# Tuning a nanobody against a Nannocystis cupin

The target was a cupin domain-containing protein from Nannocystis.

Target sequence: MSRTGSAILFLIAMTAGCDRAPTTKSEPTPAEVAKPEPPKSPPLPAAVTSLAQAEHRQKGGGAAQIWALARGQNAFLGKLEMAPGGKVPEHRDPTEEYIHILSGSGKFMIDGQSHEVGPGTTIYMPPGALVSFENGPEPLVAIQVFAGPEPAAKYDAWERVPASP

Starting nanobody, numbered sequentially along the chain: QVKLQESGGGLVQPGESLTLSCAVSVRISSVYILGWYRQAPGKQREMVASITGEGYTNYLDSVKGRFTVSRDNTKNTVKLQMNSLKPEDTAIYYCNAYLYRRGDYKDYWGQGTQVTVSS

Folding the sequences together gives this model.
């Protein structure tokens, strides 16, 4: 073959049309399959990275900070820091969001219900949930996941922070 | 439509003061981060000062102690008090608002006001 091809294609049932004989003498080939859709993007390579290597960005000179810990095909994983007393106004994201709080505390409003949160708390927000957050008097540090990753695209416009020495 | 309008720029001598003001067309209590950026000729735009809805502020290191950002929810304005101005503070100064609208967080910018400090 002149093309590097997919390994799976010898799969089942082909032949050569309205043929009369081919399948009787040779191994039956799989039926002529419709050309499959092109495969989606190949899987990303495995990666192991440290926090020091993560892309670090901030908004408002540090009022909000994000470390992009991993950018997968189906999810974004980040470490989020928010300055004391910060507020996140009401918003909706189109995909699922998970937040796990490492330190700090605050109050989420999710679809009209109030939730006090602190270290060890995990918050799940379904797609389209109406969410706001009031941070407490300490910096908030959390792990954030968007599944899918589309809402994390906002971080691409945030200021890059140089790596620490 | 989010509109920001700066005023208060001008030409000053080193050591003098200026106050920049920014009128914002949406309630500034609903804005996540308000700020002032500047861009000198041939340089990239840089954050000078920011203030959150709860009054937490951040400053560029080179202006800390000389510049003060503040907000007035009644007049719906953001101000930048610039003291002890230096020639290196010469730039176009932009008001910025970072807020959630129509499904996304976005930056909104004013048209800028020139600050020139004579050398």

All structures and binding effects here were predicted computationally, not measured.

## Mutant 1: D104E

Asp104, in the nanobody's CDR3 loop, only grazed target Lys154. Modeled with D104E, the nanobody appeared to bind better, and this mutant became the parent sequence. The longer Glu104 kept the negative charge but made no consistent contact with the target, so the contacts did not explain the gain.

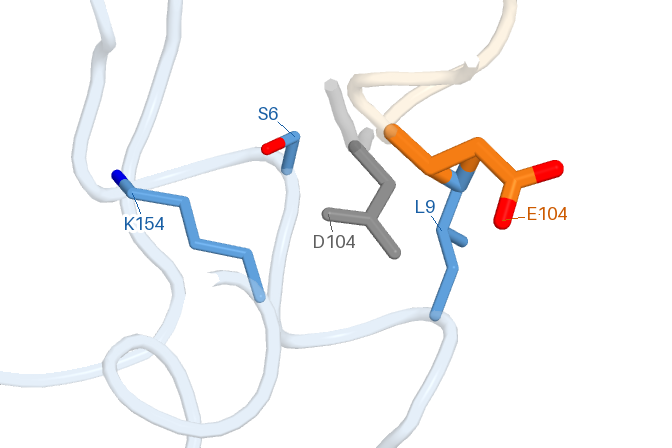
D104E, with the old side chain in gray, the new one in orange, and target Ser6, Leu9 and Lys154 in blue. Here and below, any dashes link polar atoms that lie close in one sampled model; the text follows the consensus of the predictions, so the two can differ.

## Mutant 2: Y56L

Tyr56 in CDR2 rested against target Ala83 and Pro84. In predicted binding, Y56L was neither a gain nor a loss, and the parent sequence stayed. Leu56 touched target Ala63 instead, perhaps trading one small hydrophobic patch for another.

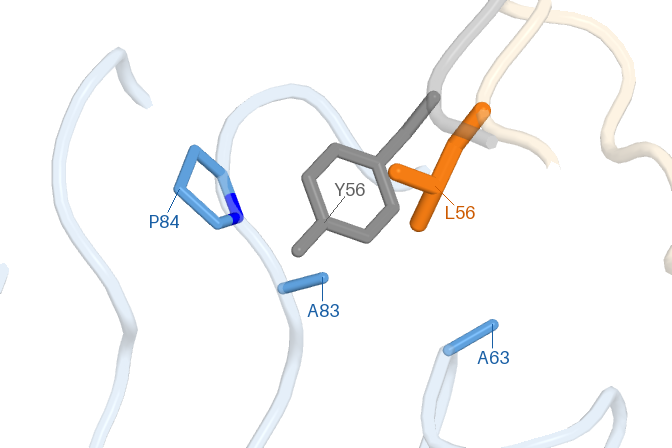
Y56L beside target Ala63, Ala83 and Pro84.

## Mutant 3: Y32F

In the parent sequence, Tyr32 of CDR1 leaned on target Pro89. Y32F made the predicted interaction stronger and was carried forward. Phe32 lay along target Lys87, Val88 and Pro89, where a ring without a hydroxyl may be easier to bury. Tyrosine had reached the same residues in the starting model, however, so that explanation is tentative.

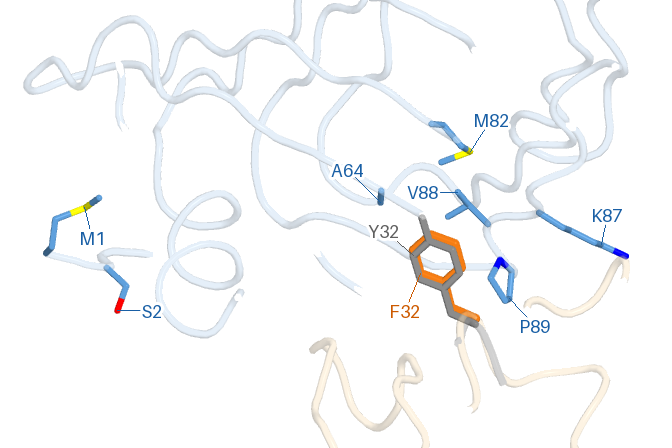
Y32F among target residues including Met82, Lys87, Val88 and Pro89.

## Mutant 4: S50N

Ser50 in CDR2 sat against target Gly60 and hydrogen-bonded to its backbone. With S50N, predicted affinity was maintained, and the change was not kept. Asn50 preserved both interactions, which probably explained the tie, although nanobody Met47 lost contact with target Gly61, as did nanobody Glu54 with target Gly85.

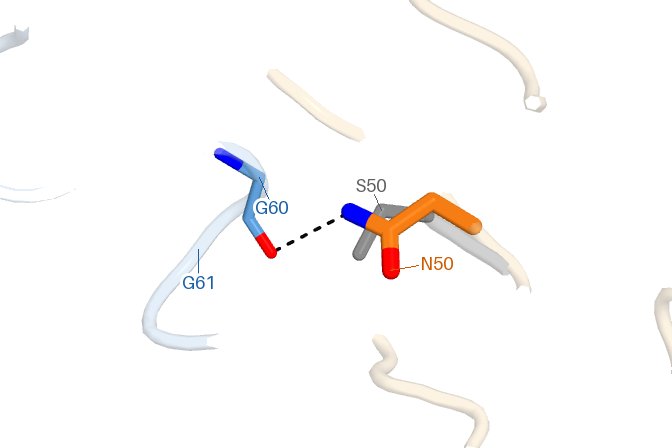
S50N next to target Gly60 and Gly61.

## Mutant 5: E54D

Glu54 in CDR2 touched target Gly85 and Lys87. In the model, E54D appeared to leave binding essentially unaffected, so glutamate stayed. The shorter Asp54 held both contacts and added a salt bridge to Lys87. Such pairs often yield little when water competes for the charges, as it may have here.

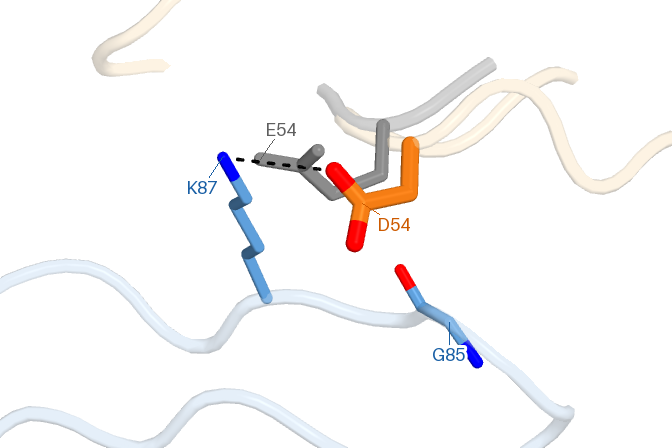
E54D with target Gly85 and Lys87.

## Mutant 6: D107E

Asp107 in CDR3 formed a salt bridge with target Lys59. For predicted binding, D107E was a large step backward from the parent sequence. The mutant could not be placed reliably on the target. Since the charge was unchanged, the bridge may have depended on aspartate's shorter reach.

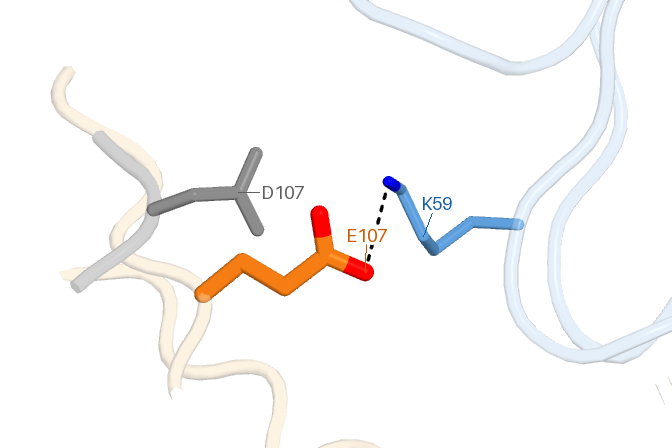
D107E and target Lys59.

## Mutant 7: Y105N

Tyr105 in CDR3 lay against target His91 and Lys154. Relative to the parent sequence, Y105N made the computed interaction far weaker. No trustworthy binding arrangement emerged. A small amide probably could not replace the broad surface that an aromatic ring offers to a histidine and to lysine's carbon chain.

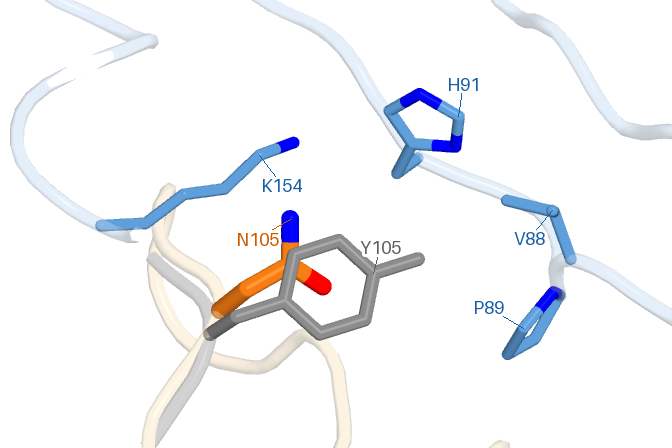
Y105N near target Val88, Pro89, His91 and Lys154.

## Mutant 8: Y105S

Y105S replaced the same tyrosine, beside target His91 and Lys154, with serine. Predicted affinity worsened sharply, and the modeled complex was again uncertain. Serine offers a hydroxyl without a ring, so both changes pointed to the ring as the useful part. Tyr105 stayed.

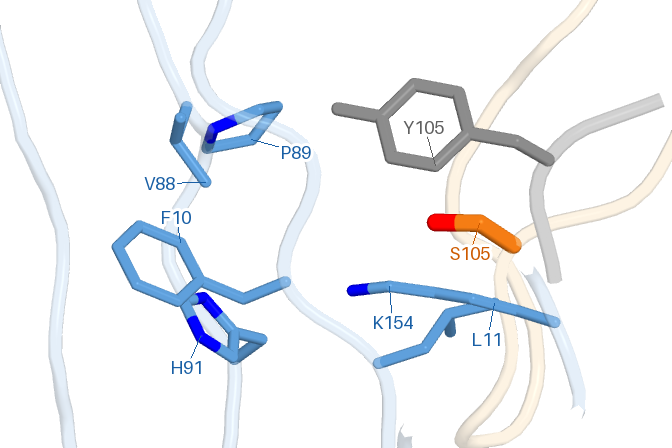
Y105S with target residues including Val88, Pro89, His91 and Lys154.

## Mutant 9: N58H

Asn58 in CDR2 hydrogen-bonded to the backbone of target Gly60 and touched Gly61. When modeled, N58H appeared to impair binding severely, and it was dropped. His58 spread across target Gly61, Gly62 and Ala63 without the hydrogen bond, while nanobody Met47 lost contact with Gly60. The wider contact apparently did not compensate for those losses.

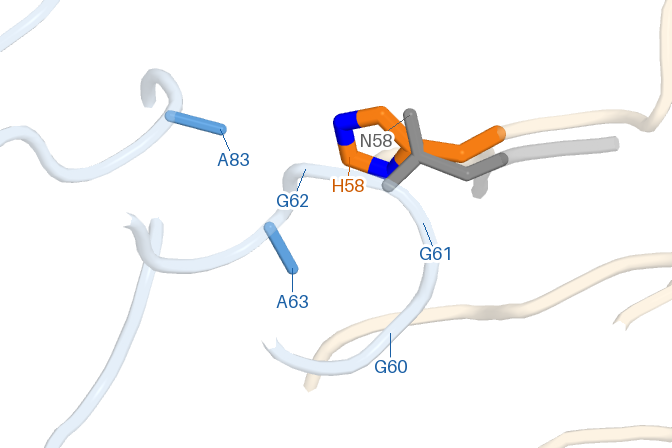
N58H alongside target Gly60, Gly61, Gly62, Ala63 and Ala83.

## Mutant 10: S50D

S50D put an acid where Ser50 had hydrogen-bonded to the backbone of target Gly60. In terms of predicted binding, it was a major setback from the parent sequence. The model gave no dependable contacts. Because the similarly sized asparagine had been tolerated, the likely problem was burying a negative charge against the glycine loop.

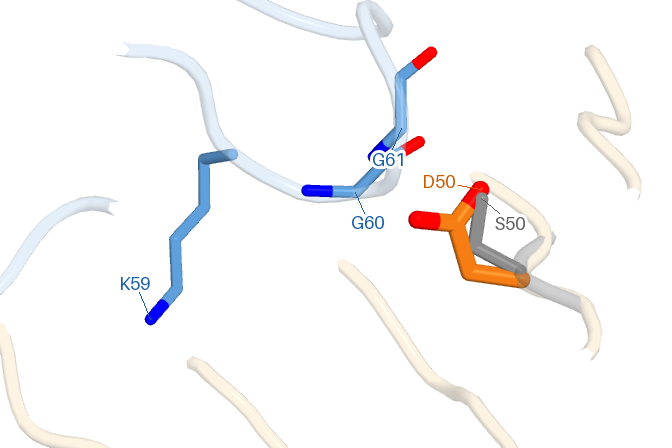
S50D laid onto the parent sequence's pose, with target Lys59, Gly60 and Gly61.

## Mutant 11: Y98F

Tyr98 in CDR3 pressed against target Lys59 and Trp158 and hydrogen-bonded to the tryptophan. Y98F made the predicted interaction much weaker than that of the parent sequence, and the nanobody's placement became uncertain. Only the hydroxyl had been removed, implicating that hydrogen bond. The same swap had helped at position 32, where the hydroxyl had no such target partner.

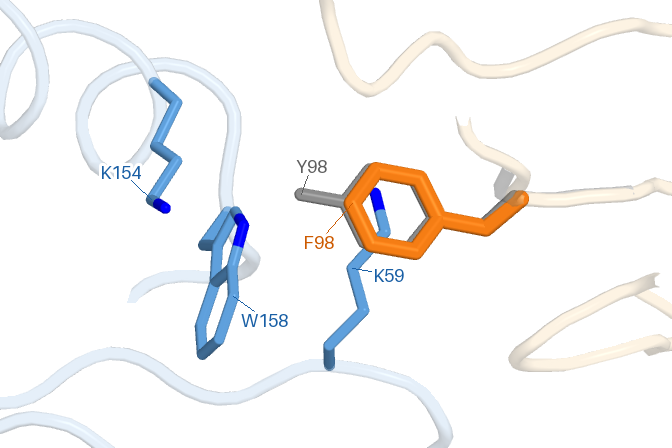
Y98F with target Lys59, Lys154 and Trp158.

## Mutant 12: T52M

Thr52 in CDR2 only brushed target Ala63 and Gly85. With T52M, predicted affinity improved greatly, giving a new parent sequence. Met52 nestled against target Ala63, Met82, Ala83 and Gly86. Its long, flexible, nonpolar side chain probably filled space that threonine could not reach, outweighing a lost contact between nanobody Glu54 and target Gly85.

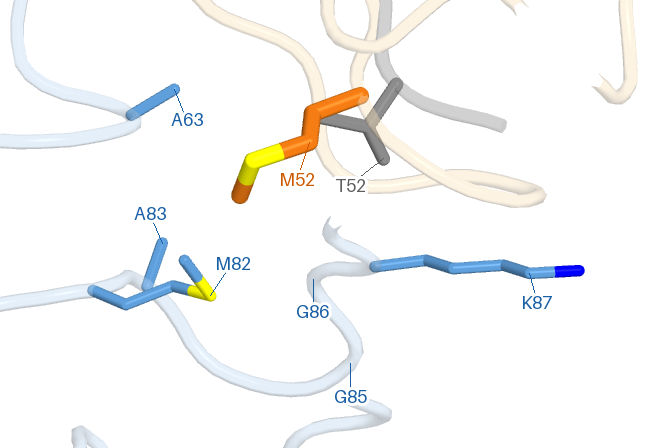
T52M among target Ala63, Met82, Ala83, Gly85, Gly86 and Lys87.

## Mutant 13: S30D

Ser30 in CDR1 made only glancing contact with target Pro89. Modeled binding appeared largely unaffected by S30D, which was not adopted. Asp30 was just as peripheral, suggesting that the new charge could remain in water at the rim of the interface.

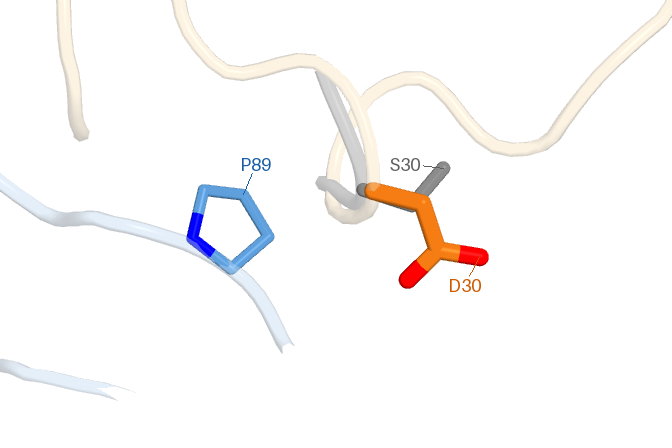
S30D near target Pro89.

## Mutant 14: I33E

Ile33 in CDR1 rested on target Lys59 and Gly60. In predicted binding, I33E fell far behind the parent sequence, and no reliable complex was found. Despite the nearby lysine, glutamate was probably a poor substitute for nonpolar packing, especially as nanobody Asp107 already paired with that charge.

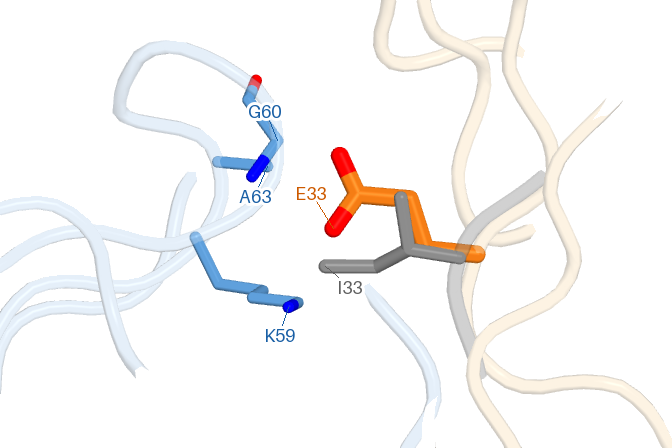
I33E laid onto the parent sequence's pose, with target Lys59, Gly60 and Ala63.

## Mutant 15: N58H

N58H returned in a parent sequence that now carried Met52, with Asn58 still bonded to target Gly60 and touching Gly61. This time the computed interaction was neither stronger nor weaker, and asparagine stayed. His58 touched Gly61 and hydrogen-bonded to its backbone, while nanobody Met52 and Tyr56 lost contact with target Ala83 and Pro84, respectively. The replacement bond, absent in mutant 9, may explain why the same change was tolerated in this background.

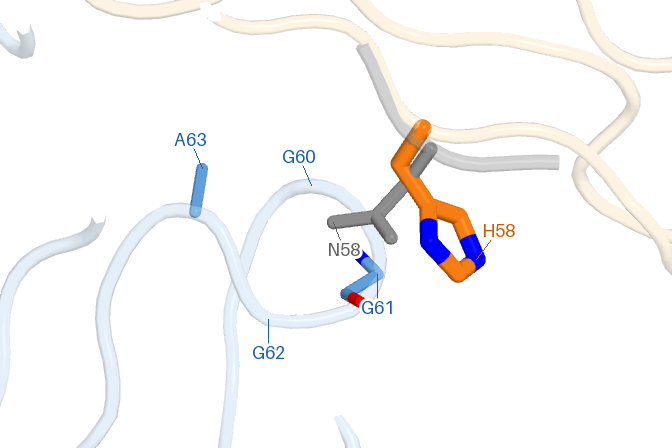
N58H beside target Gly60, Gly61, Gly62 and Ala63.

## Mutant 16: I33Y

I33Y placed an aromatic ring where Ile33 had met target Lys59 and Gly60. Predicted affinity dropped steeply, and the change was discarded. Tyr33 kept only the Gly60 contact. Elsewhere, nanobody Phe32 reached target Ala64, but nanobody Tyr98 lost its packing against target Trp158, suggesting that the bulkier residue had shifted the interface.

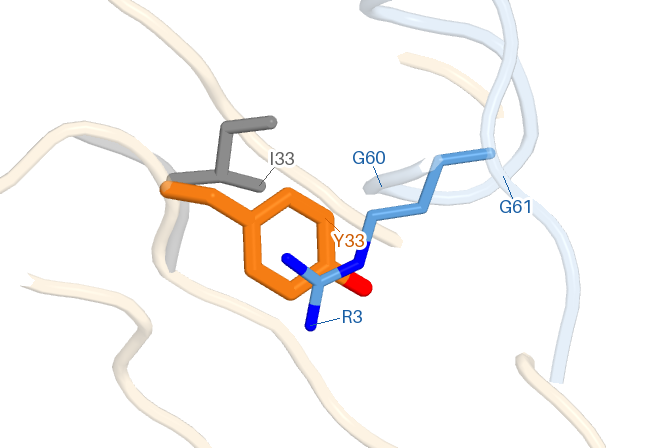
I33Y with the old binder laid onto the new pose, showing target Arg3, Gly60 and Gly61.

## The resulting design

The best design carried D104E+Y32F+T52M. It was predicted to bind far better than the starting nanobody, and its interface was modeled with confidence.

Final sequence: QVKLQESGGGLVQPGESLTLSCAVSVRISSVFILGWYRQAPGKQREMVASIMGEGYTNYLDSVKGRFTVSRDNTKNTVKLQMNSLKPEDTAIYYCNAYLYRRGEYKDYWGQGTQVTVSS

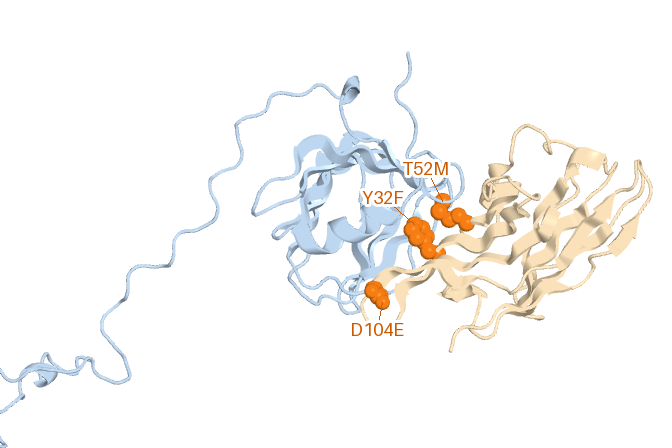
The final complex, with the target in pale blue, the nanobody in pale orange, and the D104E+Y32F+T52M side chains as orange spheres.

## What this target wants from a binder

The predictions favored nonpolar packing along the target's stretch from Met82 to Pro89. Nanobody Met52, reaching target Ala63 and Met82, gave the largest gain, and Phe32 covered target Lys87 through Pro89. Glutamate was also preferred at nanobody position 104, for no clear structural reason.

Against the target's glycine loop, the models favored neutral side chains that could hydrogen-bond to backbone, such as Ser50 and Asn58, with the compact, hydrophobic Ile33 and framework Met47 alongside. In CDR3, they favored Tyr98 with its hydroxyl on target Trp158, the Tyr105 ring against target His91 and Lys154, and the short Asp107 paired with target Lys59. Nanobody Tyr100 also contacted target His91 and Arg92, but like Met47 it was never varied.

Nanobody positions 30, 54 and 56 each tolerated the one change tried. The predictions argued against acids at 33 or 50, a bulky ring at 33, small polar residues at 105, a longer acid at 107, and any change that leaves position 58 or 98 without its hydrogen bond.